# Substitutions in a nanobody against NirD

The binder covers a loop-rich surface of NirD, the small subunit of a bacterial nitrite reductase. Acidic side chains there lie among prolines, glycines and a tryptophan, with neighbouring strands completing the patch.

Target sequence: MADFMKVARTSDIPPGSGKTFEVGDKPIAVFNCDGTFYAIDDTCPHQGGPLGEGEVVGTVVTCPWHEWSYDVRSGVNTDDPTCKVSAYPVKVEGGDVLVAV

Starting nanobody (VHH): QLQLQESGPGLVKPSETLSLTCTVSGGSVSTWKYNWGWIRQPPGKGLEWIGHILYLEITYYNPSLENRVTISVDTSKNQFSLKLSSVTAADTAVYYCARAPYRYRPRNLDNFDYRGQGTLVTVSS

The predicted pose of the binder on its target:
Amino acid sequence: MADFMKVARTSDIPPGSGKTFEVGDKPIAVFNCDGTFYAIDDTCPHQGGPLGEGEVVGTVVTCPWHEWSYDVRSGVNTDDPTCKVSAYPVKVEGGDVLVAV
Amino acid sequence: QLQLQESGPGLVKPSETLSLTCTVSGGSVSTWKYNWGWIRQPPGKGLEWIGHILYLEITYYNPSLENRVTISVDTSKNQFSLKLSSVTAADTAVYYCARAPYRYRPRNLDNFDYRGQGTLVTVSS
């Protein structure tokens, strides 16, 4: 099983936002949705836009390049269920956000 | 210190494939942090973006060229390459390889933060 790695403090990711982090030599987007944290691949499969820099509304992130949208809980595109990125386990321990990739 | 160096034939016959390689030193071509691209400048004209390759080998090509362009990476040699098929005299240009940070769109030429010296490729019989 993949090991959990600390990627941030909870305070580093304000509620309603996401950020891109390097986890295991790849870019992972981590989102804070009202205190619940989610992690998906950062790289939009369309043409490579950084999902962690996208606008978040609820649990949906919109890629900043061509505005494709993904449910951050599952990594699935909201309009095309055949388009998806991987989602990863997240846990919070002592104010640390940990992700297993 | 990061360096990008173009190499390949300077003369290509019409209808053949232009093939160039960019050797990267002082950094890794396989890092997710950067996109690797090709631009060109035809004689007497401005710079034109050709395309780029990024993490997971996702490619993004200039639509006017996309049916003729292949950009690929060779991680074992720390290189990336351009193939442009079916060339004509209109493809005569100085070709540059270039780097852009991951989160910036490479087709905006201002987003490339390094490029090579360039190599002239002439398409001629």

Structures and outcomes alike are computed rather than measured, with each change in binding reflecting how a structure prediction model rates that variant's interface. Numbering is sequential along each chain, not by an antibody scheme. Each round alters the current lead, the best binder so far.

## Round 1: Y55R

What happens when arginine replaces the CDR2 tyrosine Y55?

Prediction: Y55R ranks far worse than the starting design, which remains the current lead. The tyrosine rests against target P27, while the arginine cannot be placed reliably. Ring packing may matter in this setting.

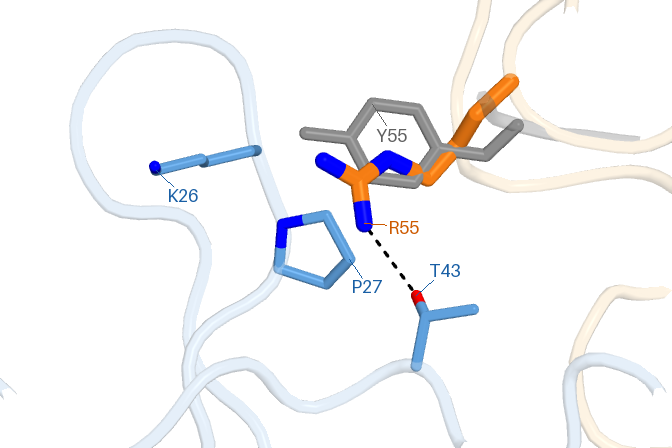
Y55R, with the old side chain in gray, the new one in orange, and target K26, P27 and T43 in blue. Here and below, any dashes link polar atoms that lie close in one sampled model; only those that persist from model to model count as bonds in the text.

## Round 2: P106W

How does tryptophan fare in place of P106 in CDR3?

Prediction: P106W scores far below the current lead. Proline lies against target W65, and its replacement has no dependable position. A compact, rigid residue may fit here more easily than a bulky one.

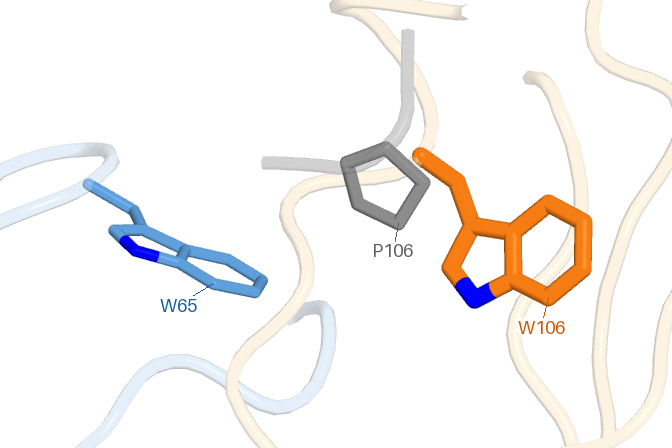
P106W beside target W65.

## Round 3: R105N

What if the neighbouring R105 becomes asparagine?

Prediction: R105N is expected to hurt greatly. Arginine touches target W65 and hydrogen-bonds to the backbone of target P64 and W65. The shorter asparagine may lack that reach, though its placement is uncertain.

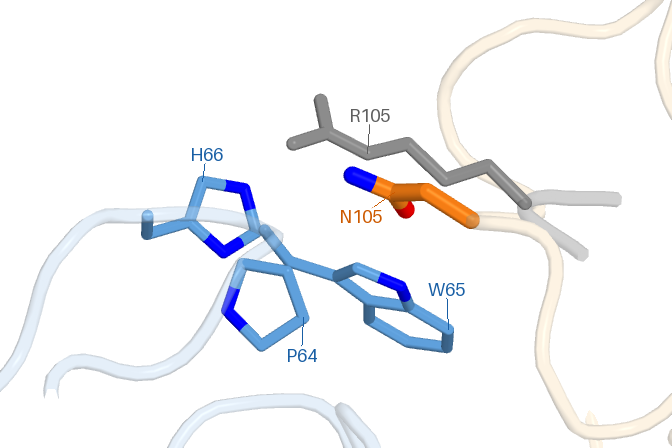
R105N near target P64, W65 and H66.

## Round 4: R105I

How does isoleucine compare at the same position?

Prediction: R105I ranks worse than the current lead. Its hydrocarbon side chain cannot make arginine's hydrogen bonds to the target backbone, and the model leaves open whether it packs against target W65.

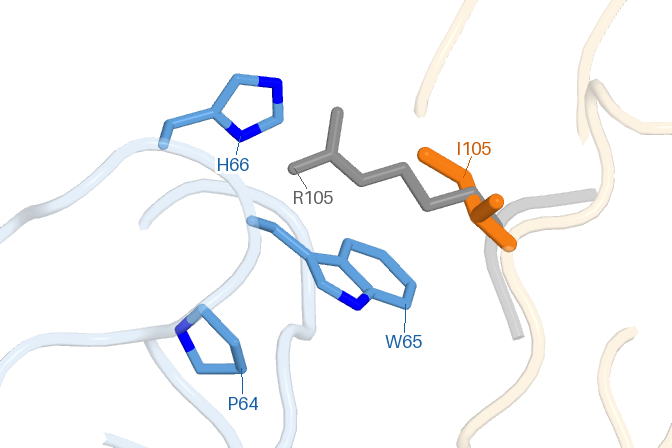
R105I near target P64, W65 and H66.

## Round 5: R105W

And what about tryptophan there?

Prediction: R105W scores below the current lead. An aromatic ring could in principle take over arginine's packing against target W65, but no trustworthy arrangement emerges.

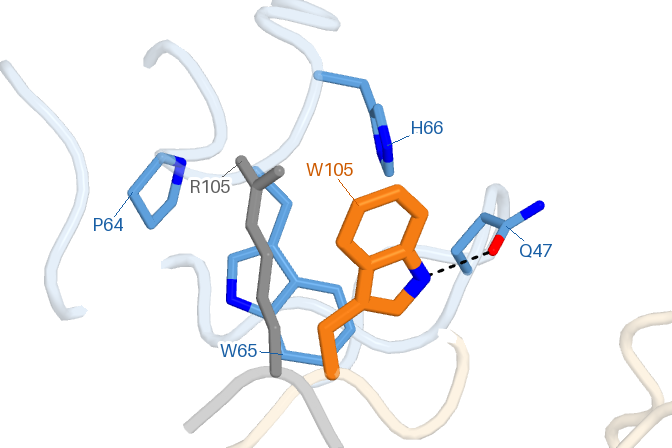
R105W with target Q47, P64, W65 and H66.

## Round 6: Y102F and R103W

What follows from putting phenylalanine at 102 and tryptophan at 103 in CDR3?

Prediction: The pair ranks far worse. Binder Y102 hydrogen-bonds to target D42 and T43, while binder R103 forms a salt bridge with target E53. The substitutions remove a hydroxyl and a charge, and neither new ring is placed with confidence. Their separate effects are unknown.

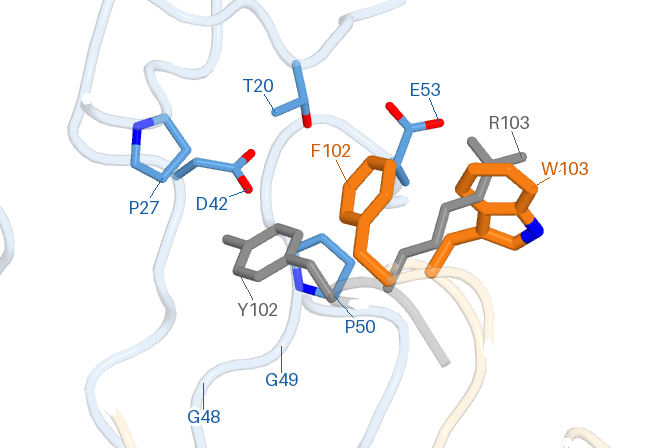
Y102F and R103W with target P27, D42, P50 and E53.

## Round 7: R103G

What happens when R103 alone becomes glycine?

Prediction: R103G ranks far better and joins the current lead. Arginine's packing against target P50 and salt bridge with target E53 give way to glancing contact with those residues and target W65. Lost contacts do not explain a gain, but glycine may relieve crowding or let CDR3 bend more comfortably.

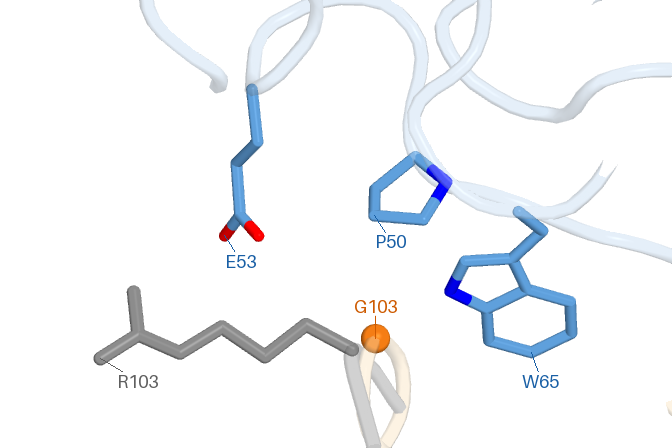
R103G with target P50, E53 and W65.

## Round 8: Y60G

How does glycine fare in place of Y60 in CDR2?

Prediction: Y60G scores far above the current lead and is carried forward with R103G. The tyrosine lies against target Q47, W65 and H66, hydrogen-bonding to the last, whereas glycine only grazes Q47. Meanwhile, binder H52 gains a hydrogen bond to the target Q47 backbone, and binder P106 gains packing against target W65. Removing the ring plausibly lets these residues settle closer.

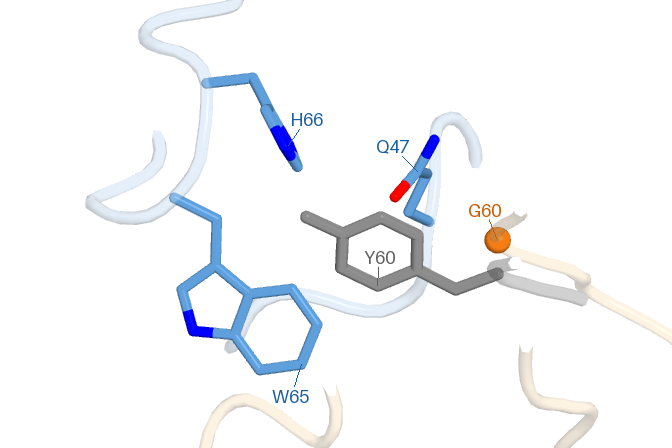
Y60G with target Q47, W65 and H66.

## Round 9: Y102N

What if asparagine takes the place of Y102?

Prediction: Y102N is expected to hurt considerably. Tyrosine packs against target P27, T43 and P50 while hydrogen-bonding to target D42 and T43. Asparagine, whose position is unresolved, is probably too small to do both jobs.

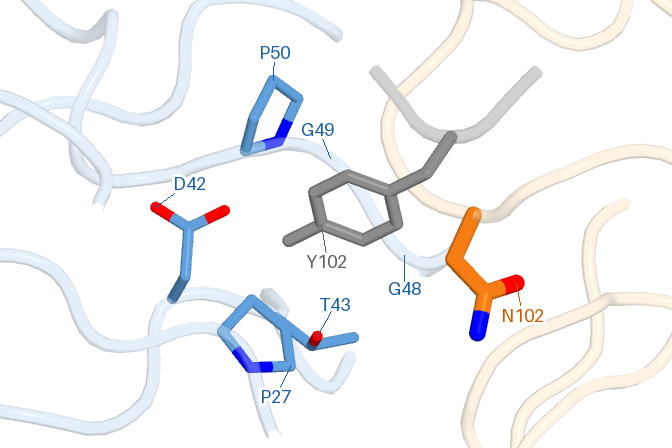
Y102N among target P27, D42, T43 and P50.

## Round 10: G103Y and P106R

How does CDR3 respond to tyrosine at 103 and arginine at 106?

Prediction: Together they score far below the current lead. Binder Y103 reaches target T20, while R106 keeps little of proline's contact with target W65. Binder H52 gains packing against that tryptophan, but binder K33 loses its salt bridge to target E22, and binder R105 loses its hydrogen bonds to the target backbone. This suggests a wider shift that cannot be assigned to either substitution alone.

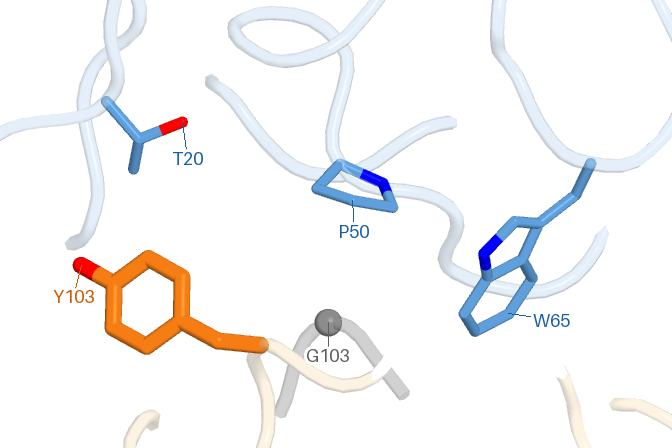
G103Y with target T20, P50 and W65.

## Round 11: Y102R

What does arginine do at position 102?

Prediction: Y102R ranks far worse. It forms a salt bridge with target D42, still touches target P27 and hydrogen-bonds to target T43. However, packing against target T43 and P50 disappears, as does the salt bridge from binder K33 to target E22. The new charge pair apparently cannot make up for the ring's fit.

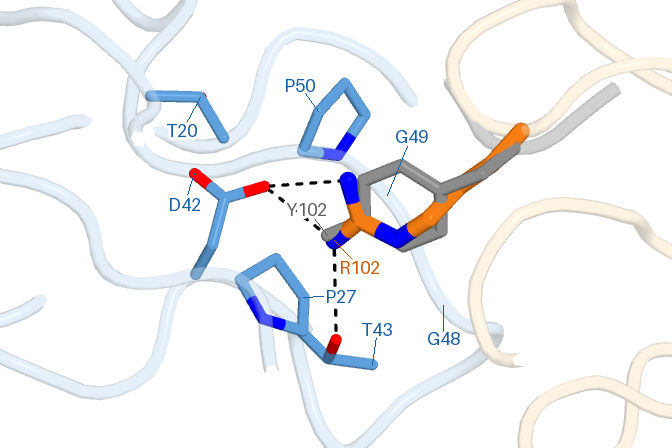
Y102R among target P27, D42, T43 and P50.

## Round 12: H52L

What if leucine replaces H52 in CDR2?

Prediction: H52L scores far below the current lead. Histidine hydrogen-bonds to the target Q47 backbone, whereas leucine makes no lasting contact. Binder I58 and Y102 also stop packing against target T43, so the bond may help seat both CDR2 and CDR3.

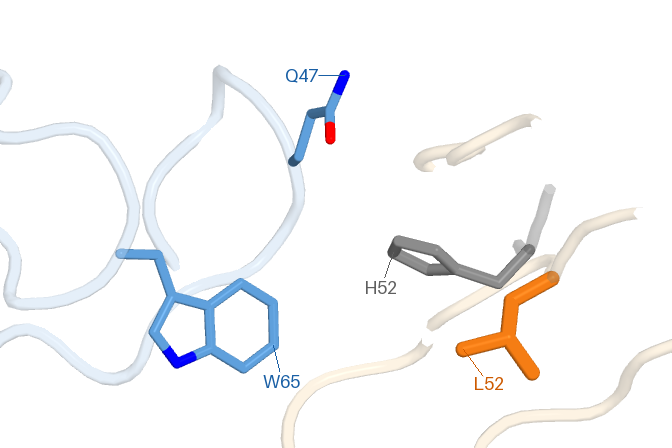
H52L near target Q47 and W65.

## Round 13: G60A

How does alanine compare with glycine at 60?

Prediction: G60A ranks far worse. The added methyl group turns a faint touch on target Q47 into packing, so the contacts offer no clear cause. Since tyrosine also trails glycine, the position may need empty space or glycine's backbone freedom.

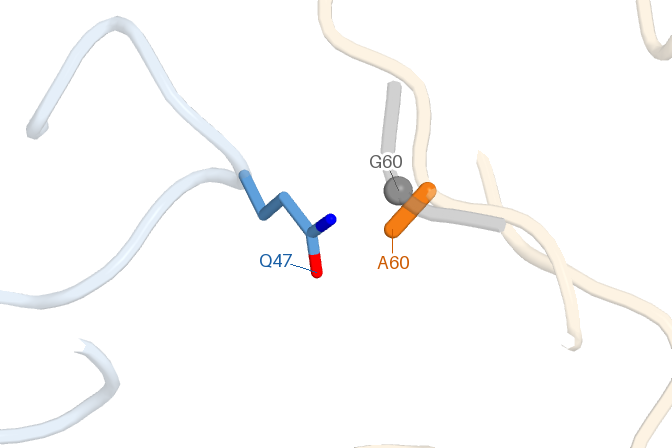
G60A beside target Q47.

## Round 14: Y55R and R105P

What happens with arginine at 55 in CDR2 and proline at 105 in CDR3?

Prediction: The pair ranks better, and both substitutions enter the current lead. Binder R55 keeps tyrosine's packing against target P27 and T43 and its hydrogen bond to T43, adding a salt bridge with target D41. Binder P105 gives up arginine's hydrogen bonds but still rests against target W65. In CDR1, W32 gains contact with target D25.

The new charge pair or a stiffer CDR3 could contribute, but neither is isolated. Y55R alone ranks far worse in the starting design, so its effect seems to depend on the other substitutions present.

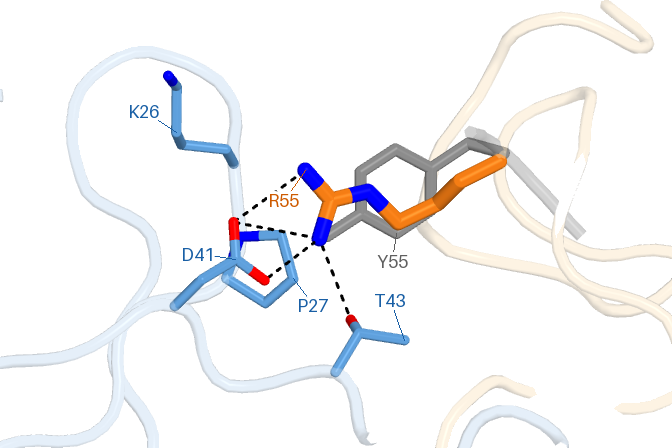
Y55R with target K26, P27, D41 and T43.

## Round 15: Y102A

What follows when Y102 becomes alanine?

Prediction: Y102A is expected to hurt severely. The model cannot settle where alanine sits, and a methyl group is unlikely to replace a side chain that spans target P27, D42, T43 and P50.

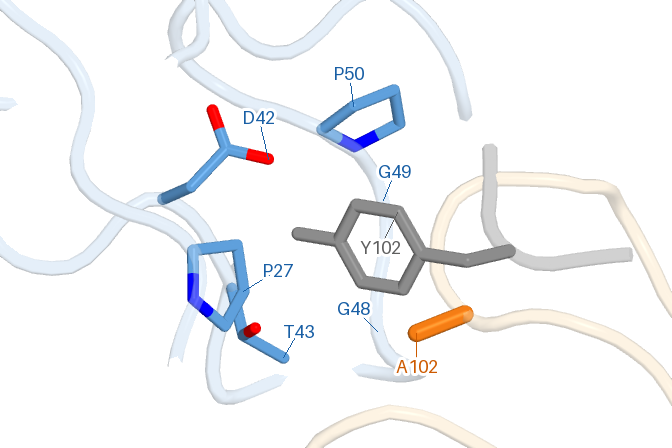
Y102A among target P27, D42, T43 and P50.

## Round 16: G103I

How does isoleucine fare at position 103?

Prediction: G103I scores below the current lead. Where glycine makes only faint contact, isoleucine presses against target P50 and E53. Binder R107 gains a hydrogen bond to the target W65 backbone, but binder W32 loses contact with target D25. Bulk at 103 may disturb the fit elsewhere.

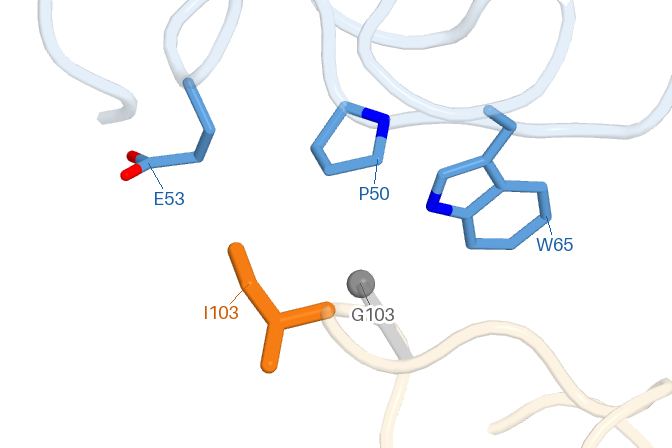
G103I with target P50, E53 and W65.

## The resulting design

The best design overall comes from round 14. It carries Y55R, Y60G, R103G and R105P, and ranks far better than the start.

Final sequence: QLQLQESGPGLVKPSETLSLTCTVSGGSVSTWKYNWGWIRQPPGKGLEWIGHILRLEITGYNPSLENRVTISVDTSKNQFSLKLSSVTAADTAVYYCARAPYGYPPRNLDNFDYRGQGTLVTVSS

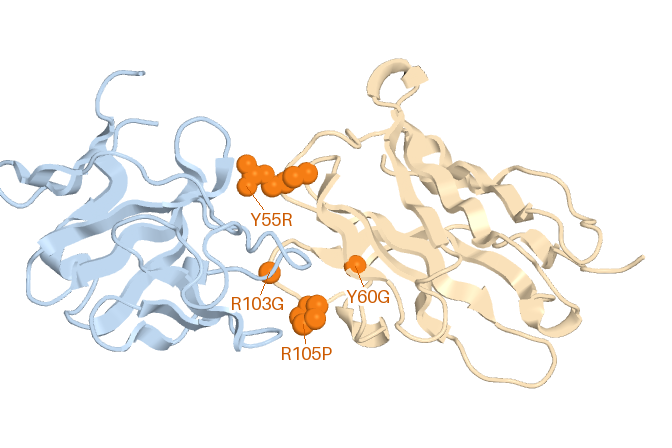
The whole final complex, with the target in pale blue, the binder in pale orange, and side chains that differ from the start as orange spheres.

## What does NirD want from a binder?

The predictions favor tyrosine at binder position 102, combining ring packing against target P27 and P50 with hydrogen bonds to target D42 and T43. They also favor histidine at 52, bonded to the target Q47 backbone. Positive side chains at binder 33 and 55 meet target E22 and D41, and prolines at binder 105 and 106 lie against target W65, although R55 and P105 are supported only as a pair. Binder W32, L54 and I58 supply further packing, with no alternatives tried.

At binder 60 and 103, the predictions favor glycine, even over side chains that make more contact. They argue against filling those positions, replacing Y102, making 52 nonpolar or putting a bulky residue at 106. A salt bridge alone is no assurance of better predicted binding, as arginine at 102 and 103 shows.